# Reading the interface between a minibinder and a Sushi domain

The starting design is a helical minibinder of 85 residues that lays its first two helices across a Sushi domain protein from Strongyloidea. Everything said here about structures and outcomes comes from computational prediction, with nothing measured.

Target sequence: MLSVVKCDHLEPPPNAVLLSPPRTNYHRGDVLLFGCLPNHILTGGDFVVCQANGKWTDFITKCDPFCRHPGVPVHGASTSPPKDYYLVGEKIVFYCPSHEYKLNAENVLTCIGAGKWSRKVPLCVLDKRN

Starting binder sequence: SLEETRNTLENFKQLFKLFEEDPESENIAETLLPMFKNFERLYREYGGPEIRKEMKEEVRKAIKSPAFKHLPKEARERMRKFAGE

Predicted complex (target, then binder):
């Protein structure tokens, strides 16, 4: 008699969603595929396999929130080369290359959530002291 | 990002290898479709010429696998188009 090994429902990891077709029953060799919510980067394995012991494979799937570079203001620049993405806590520093201009607000932005910066990109405005 | 794209390439290779070991698995075959859609997206959005070349090569290998014919029609068509066939 062949034993039918089943795996229980597995909730997606934090900030992840199920991408494989949902099923009520999972057997040995079946897989679950995960993706991340918008503005999250997936690292590690994105699927798990139902093992012969009735447990899903153990691997680290992480969906980490990120921000994209918000663009530079007219007459402005950022001090670092643009990155593909910025994780929560990472910063961008702005400046105005020409001495004719100064920033009208704080020059540092911090990524504080998925697609969310701590403040608006500052503007470069004419520096009346020049 | 290159990291995200390289991770996706590695995950595709691993799942397709499992599929080759059980090509009659309807579950794995159906799962490869959404995985490949994400693979296509990352190919277009991220990565330099080296990772893009690796992605093409892996899809071409997958097309030549005896398991390929067991994929859903949509997955087979997407992979062929991706490979330039």
């Amino acid at each position: 008699m062949l034993s039918v090994v089943k795996c229980d429902h597995l909730e997606p990891p934090p900030n992840a969603v199920l991408l494989s077709p949902p099923r009520t029953n999972y057997h040995r060799g079946d897989v679950l595929l995960f993706g991340c919510l918008p503005n999250h980067i997936l690292t590690g394995g994105d699927f798990v396999v139902c093992q012969a012991n009735g447990k899903w494979t153990d691997f680290i799937t992480k969906c980490d929130p990120f921000c994209r570079h918000p663009g530079v203001p007219v007459h402005g620049a950022s001090t670092s080369p643009p990155k593909d993405y910025y994780l929560v806590g990472e910063k961008i520093v702005f400046y105005c290359p020409s001495h004719e201009y100064k920033l009208n607000a704080e020059n540092v932005l911090t990524c504080i959530g998925a697609g969310k910066w701590s403040r608006k990109v500052p503007l470069c405005v004419l520096d009346k002291r020049n | 990002s290159l990291e995200e794209t390289r991770n996706t390439l590695e995950n595709f290779k691993q799942l397709f290898k499992l599929f080759e070991e059980d090509p009659e698995s309807e579950n794995i075959a159906e799962t490869l479709l959404p995985m490949f859609k994400n693979f296509e997206r990352l190919y277009r959005e991220y990565g330099g010429p080296e990772i893009r070349k690796e992605m093409k090569e892996e899809v071409r290998k997958a097309i030549k696998s005896p398991a390929f014919k067991h994929l859903p029609k949509e997955a087979r068509e997407r992979m062929r188009k991706f490979a330039g066939e």

Helix 1 begins beside target Ile41 and Tyr85, passes target Gly44, whose backbone takes hydrogen bonds from binder Asn7 and Asn11, and reaches target Phe47 with binder Gln14, Leu15 and Leu18. Helix 2 covers the strand carrying target Val31 and Leu33, with binder Asn27 hydrogen-bonded to the backbone of Val31.

Each trial makes one replacement in the parent, the best design up to that point, and is judged against it.

## The rim near target Asp84 and the strand at Leu33

Trial 1. When binder Tyr46 is changed to Glu, predicted affinity for the target holds. The tyrosine, in the loop after helix 2, hydrogen-bonds to target Arg68. Glutamate loses that bond and brings a negative charge close to target Asp84. Both changes look unfavorable, so this rim position seems to matter little. The starting design remains the parent.

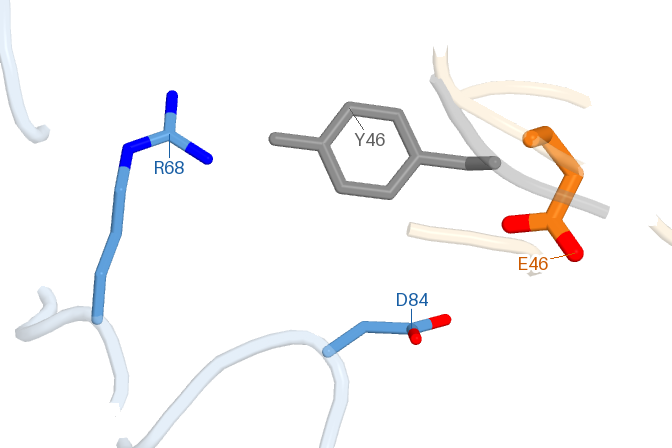
Binder Tyr46 to Glu near target Arg68 and Asp84, with the old side chain gray, the new one orange and target residues blue. Throughout, dashed lines are the polar contacts of just the one model drawn; the discussion ignores those that don't recur across predictions.

Trial 2. The replacement Glu3 to Arg is classed as affinity-reducing in the prediction. Binder Glu3, at the start of helix 1, hydrogen-bonds to target Tyr85. The arginine variant cannot be placed on the target with confidence, so there are no reliable new contacts to explain the loss. Glu3 stays.

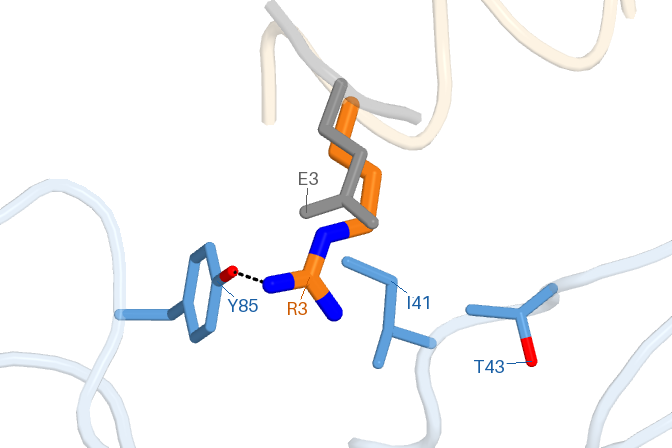
Binder Glu3 to Arg, with target Ile41, Thr43 and Tyr85.

Trial 3. With Met35 to Ala introduced, the binder's computed affinity rises sharply. The methionine in helix 2 rests against target Leu33, which alanine only grazes. Binder Asn11 also loses its hydrogen bond to target Asp46, and binder Leu18 its packing on target Phe47. These losses do not explain a gain, though a smaller side chain may let the helix seat more comfortably. The Ala35 design becomes the parent.

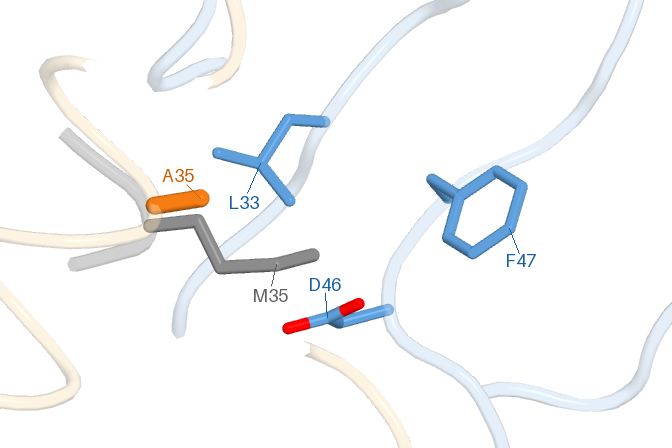
Binder Met35 to Ala, with target Leu33, Asp46 and Phe47.

Trial 4. When Glu3 to Tyr goes into the binder, predicted affinity rises. In this parent the glutamate makes only glancing contact with target Tyr85. Tyrosine packs against target Ile41, Thr43 and Tyr85, and the backbones of binder Leu2 and Tyr3 both hydrogen-bond to target Asp84. An aromatic ring probably covers this partly nonpolar patch better than a charged group can, steadying the tip of the helix. Tyr3 is carried forward.

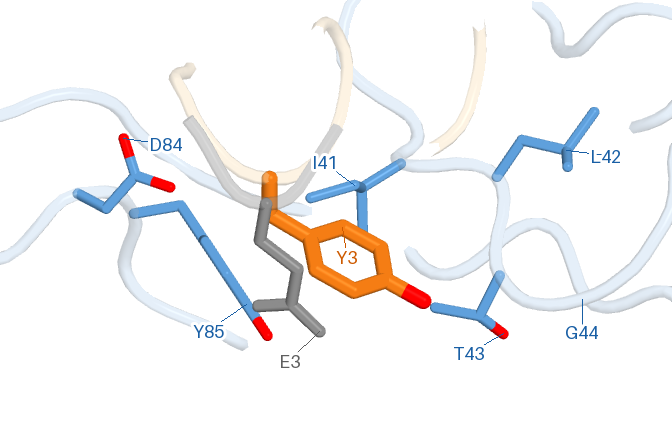
Binder Glu3 to Tyr, with target Ile41, Thr43, Asp84 and Tyr85 among the residues drawn.

## The faces of the two helices

Trial 5. The replacement Leu15 to Asp is predicted to be strongly affinity-reducing. Binder Leu15, in helix 1, lies against the ring of target Phe47. Aspartate still touches that ring and hydrogen-bonds to the backbone of target Asp46, but it also sits close to that residue's negative charge. The binder shifts, trading hydrogen bonds along the target's glycine loop, and binder Tyr3 loses contacts with target Thr43 and Asp84. Charge repulsion and the cost of taking a carboxylate out of water probably outweigh the new bonds. Leu15 stays.

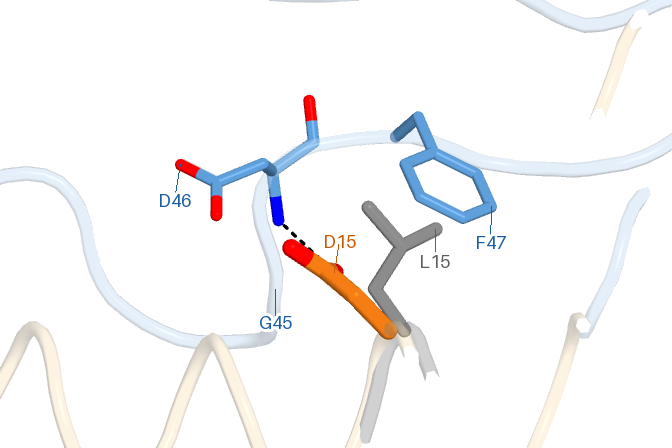
Binder Leu15 to Asp, with the old binder laid onto the new pose beside target Gly45, Asp46 and Phe47.

Trial 6. With Asn27 to Tyr introduced, modelled affinity falls steeply. Both side chains at this helix 2 position pack against target Arg23 and Asp30, but only asparagine hydrogen-bonds to the backbone of target Val31. Farther away, binder Tyr3 loses its backbone bond to target Asp84. A short amide can reach a strand's backbone where a long, rigid ring cannot, which is the likely difference. The parent keeps Asn27.

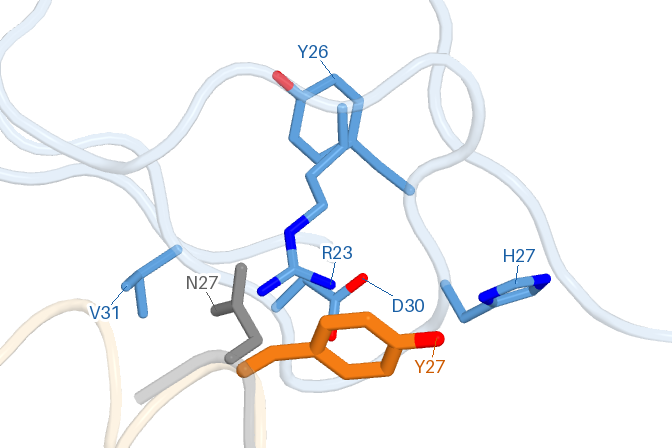
Binder Asn27 to Tyr, with target Arg23, Asp30 and Val31 among the residues drawn.

Trial 7. When binder Ala35 is changed to Pro, predicted affinity drops far below the parent's. Alanine only brushes target Leu33, and the proline variant finds no dependable placement. Proline lacks the amide hydrogen used in helical hydrogen bonding, and here it directly follows binder Pro34, so it may distort helix 2. Taken with the methionine result, this suggests a need for a side chain that is both small and comfortable in a helix. Ala35 stays.

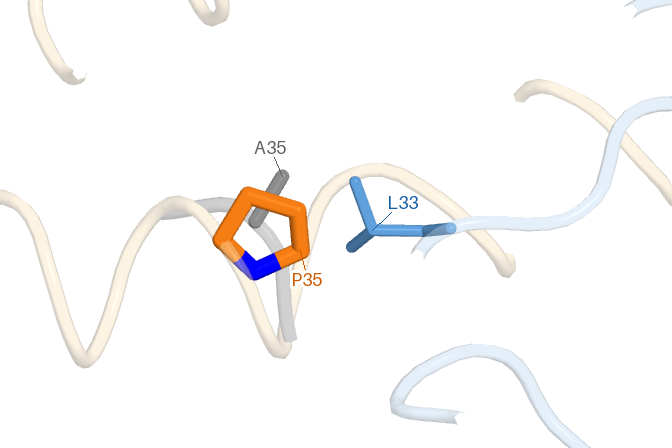
Binder Ala35 to Pro, with the variant laid onto the earlier design's pose near target Leu33.

## Helix 1 and outlying positions

Trial 8. The replacement Leu9 to Phe is classed as affinity-enhancing in the prediction. Neither side chain at this helix 1 position keeps a steady contact with the target. Elsewhere, binder Leu15 gains packing on target Val31, and binder Asn38 on target Leu19. The effect seems indirect, perhaps because the larger ring adjusts how the binder's helices sit together. The Phe9 design becomes the parent.

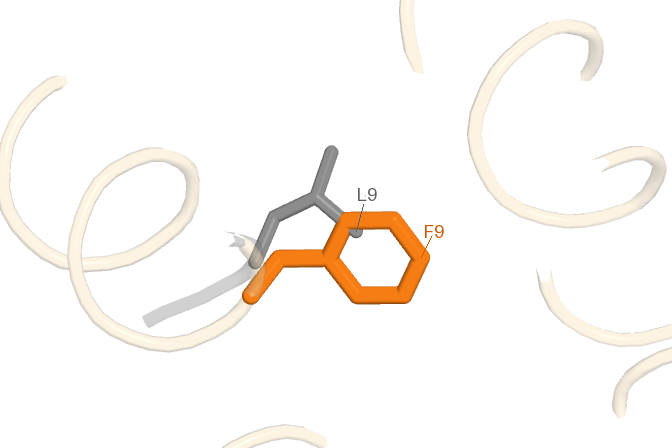
Binder Leu9 to Phe, with no target residue close enough to be drawn.

Trial 9. With Phe16 to Trp introduced, computed affinity holds steady. This position is also in helix 1, and neither ring has a lasting contact with the target. The extra bulk seems to be accommodated without helping the interface, so the parent keeps Phe16.

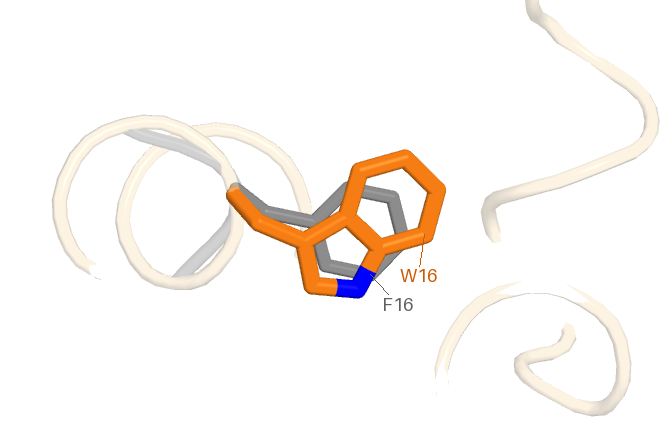
Binder Phe16 to Trp, with no target residue near enough to show.

Trial 10. When binder Tyr3 is changed back to Glu, predicted affinity falls. Packing against target Ile41, Thr43 and Tyr85 disappears from this position, along with both backbone bonds to target Asp84. Binder Asn7 also loses its bond to the backbone of target Leu42. Binder Glu4 picks up a bond to that backbone and binder Ser1 reaches target Tyr85, but these apparently do not compensate. The reversal supports the ring's value in a second background, and Tyr3 stays.

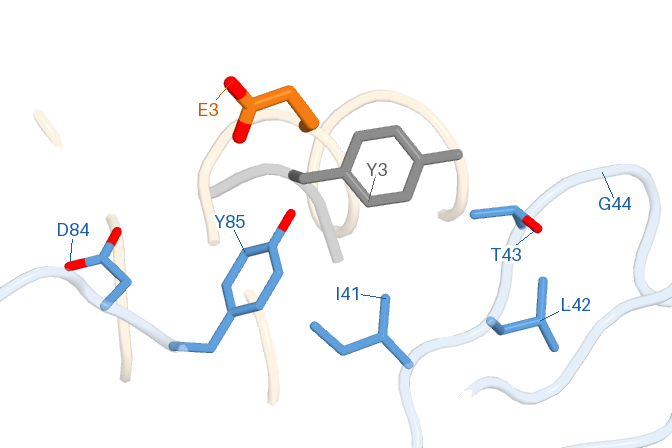
Binder Tyr3 to Glu, with target Ile41, Leu42, Thr43, Asp84 and Tyr85 among the residues drawn.

Trial 11. The replacement Gly48 to Pro is predicted to be affinity-neutral. Neither residue engages the target from this binder loop, which seems to tolerate proline's rigidity. Binder Leu18 gains contact with target Val49, to no clear benefit. Gly48 stays.

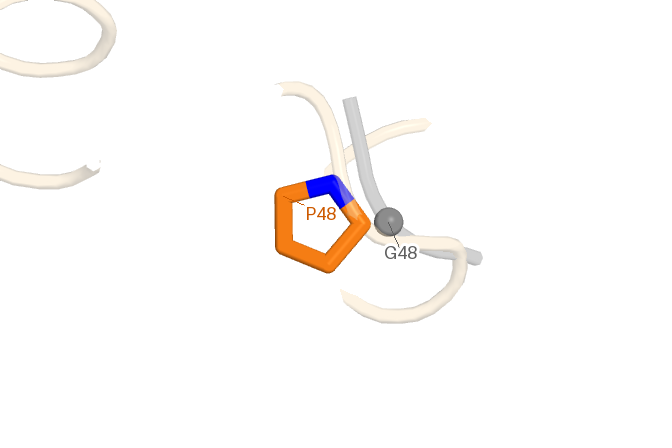
Binder Gly48 to Pro, with no target residue close enough to be drawn.

Trial 12. With Gly84 to Glu introduced, the binder's modelled affinity is about the same. This position in helix 4 has no stable target contact before or after, so the added charge probably has nothing on the target to act upon. Binder Leu18 again meets target Val49. The parent is unchanged.

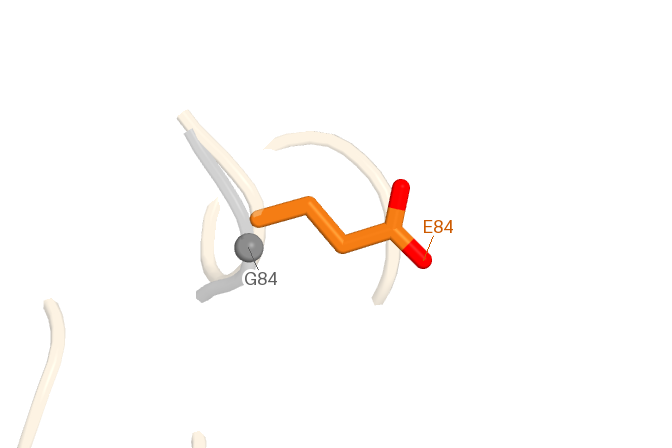
Binder Gly84 to Glu, with no target residue near enough to show.

## Around target Val31 and the loop after helix 2

Trial 13. When Ile28 to Val goes into the binder, predicted affinity holds. Both branched, nonpolar side chains pack from helix 2 onto target Val31, so isoleucine's extra carbon seems dispensable. The contact between binder Leu18 and target Val49 appears once more, and its recurrence after unrelated replacements suggests that it is borderline. Ile28 stays.

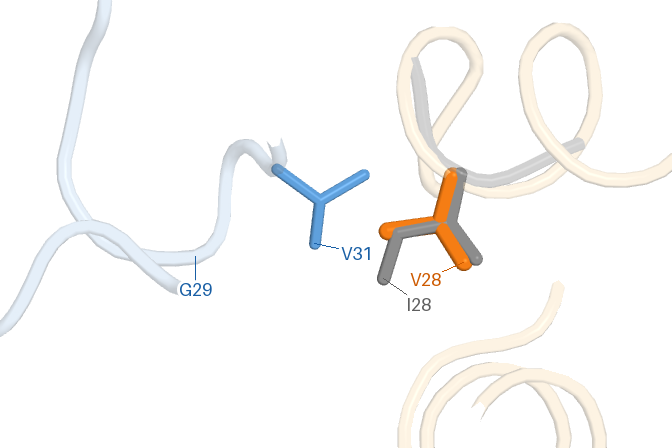
Binder Ile28 to Val, with target Gly29 and Val31.

Trial 14. The replacement Pro34 to Val is classed as affinity-neutral in the prediction. Valine keeps proline's packing against target Leu19 and Leu33, suggesting that either compact nonpolar residue serves at this point in helix 2. Binder Thr31 loses contact with target Ser20, and binder Glu45 its salt bridge to target Arg68, without an evident net cost. Pro34 is retained.

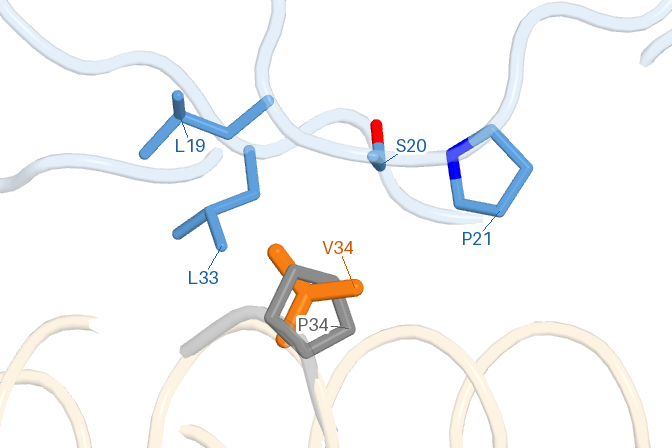
Binder Pro34 to Val, with target Leu19, Ser20, Pro21 and Leu33.

Trial 15. With Leu18 to Lys introduced, computed affinity holds steady. The leucine in helix 1 only skims target Val31, Phe47 and Val49, whereas lysine packs against the two valines. Its hydrocarbon stem can plausibly lie on the edge of this patch while its charge stays in water. The parent keeps Leu18.

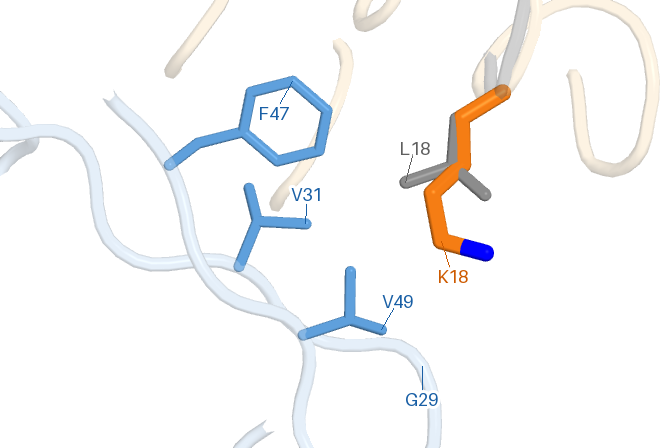
Binder Leu18 to Lys, with target Gly29, Val31, Phe47 and Val49.

Trial 16. When binder Tyr46 is changed to Asp, predicted affinity barely moves. In this parent the tyrosine has no steady target contact, and aspartate makes none either, though binder Ser1 gains contact with target Tyr85. As with glutamate earlier, the position appears to contribute little. Tyr46 stays.

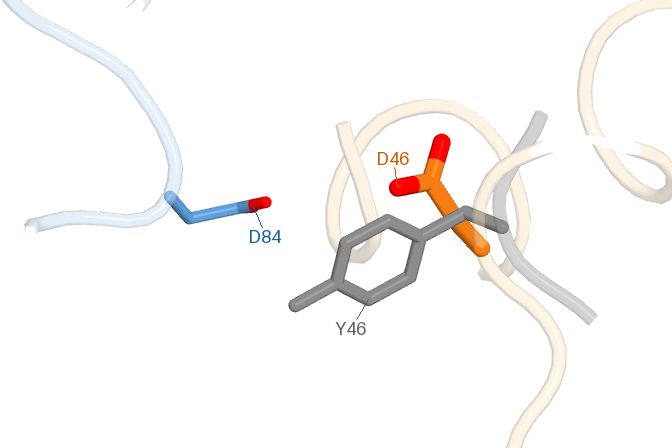
Binder Tyr46 to Asp, with target Asp84.

## The flanks at target Ile41 and Arg23

Trial 17. The replacement Glu4 to Trp is predicted to be strongly affinity-reducing. Binder Glu4, early in helix 1, packs against target Ile41 and Phe66. Tryptophan keeps those contacts and extends to target Asp84 and Tyr85, while binder Tyr3 loses its hold on target Ile41, Asp84 and Tyr85. New hydrogen bonds form from binder Ser1 to target Asp84 and from binder Tyr46 to target Arg68. The bulky ring probably displaces its neighbor, costing more than the added contacts return. Glu4 stays.

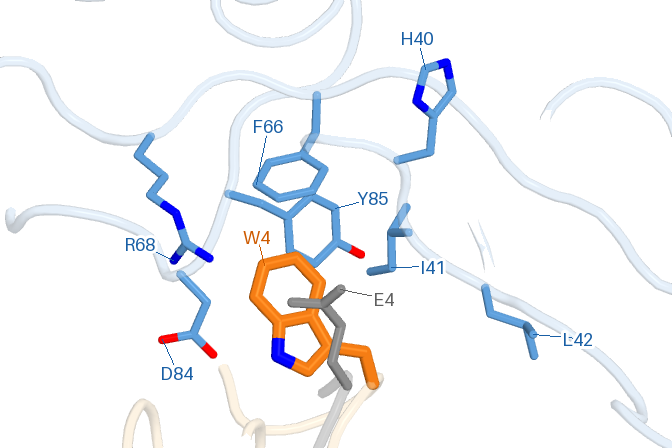
Binder Glu4 to Trp, with target Ile41, Phe66, Arg68, Asp84 and Tyr85 among the residues drawn.

Trial 18. With Glu26 to Tyr introduced, modelled affinity is essentially unchanged. The glutamate in helix 2 just reaches target Arg23, and tyrosine forms no lasting contact. Binder Asn27 also loses its packing on that arginine, so these outer contacts seem to count for little. The parent keeps Glu26.

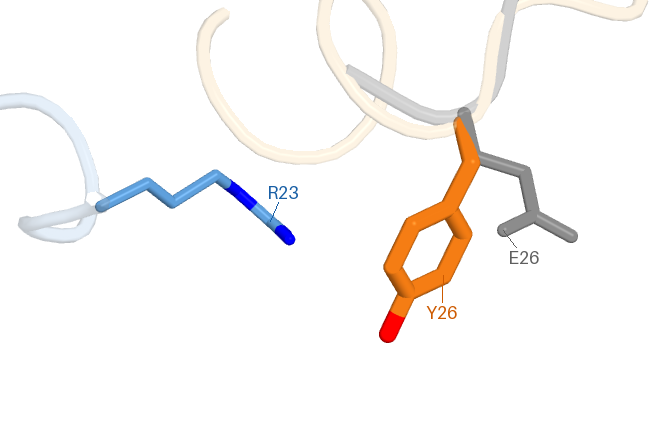
Binder Glu26 to Tyr, with target Arg23.

Trial 19. When Glu4 to Gln goes into the binder, predicted affinity holds. Glutamine still packs against target Ile41, though no longer against Phe66, and binder Ser1 gains a hydrogen bond to target Asp84. Removing the charge makes little difference, whereas tryptophan is costly, so size probably matters more than charge here. Glu4 is retained.

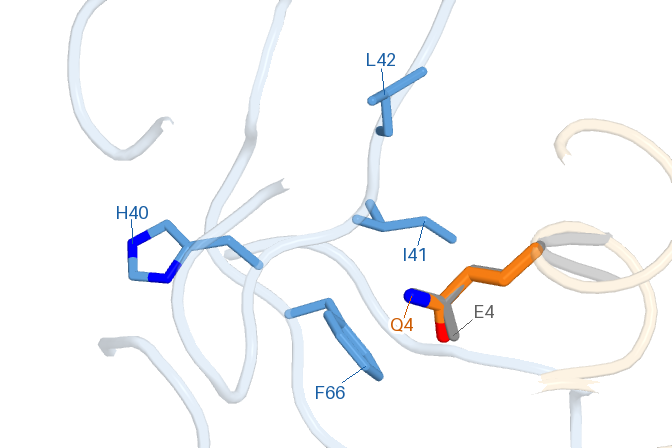
Binder Glu4 to Gln, with target His40, Ile41, Leu42 and Phe66.

## The resulting design

The best design overall carries Met35 to Ala, Glu3 to Tyr and Leu9 to Phe. It is predicted to bind far better than the starting design, and its interface is modelled with confidence.

Final binder sequence: SLYETRNTFENFKQLFKLFEEDPESENIAETLLPAFKNFERLYREYGGPEIRKEMKEEVRKAIKSPAFKHLPKEARERMRKFAGE

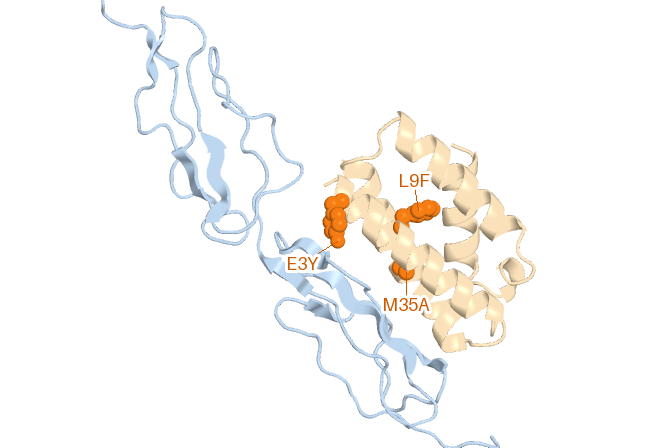
The whole final complex, with the target pale blue, the binder pale orange and side chains that differ from the start as orange spheres.

## What this target wants from a binder

At the start of helix 1, the predictions favor tyrosine at binder position 3, covering target Ile41, Thr43 and Tyr85 while the nearby binder backbone bonds to target Asp84. Position 4 suits a slim side chain such as glutamate or glutamine. Binder Asn7 and Asn11 supply hydrogen bonds to the target backbone at Leu42 and Gly44, although neither is tested by replacement.

In the middle, the predictions favor nonpolar cover for target Leu19, Val31, Leu33 and Phe47: leucine at binder position 15, isoleucine or valine at 28, and proline or valine at 34. They also favor asparagine at 27, which bonds to the backbone of target Val31, and a small alanine at 35. Phenylalanine at 9 helps, apparently indirectly. Binder positions 16, 18, 26, 46, 48 and 84 tolerate the replacements tried.

The predictions argue against the charged residues tried at binder position 3, a bulky ring at 4 or 27, an acid at 15 beside target Asp46, and methionine or proline at 35.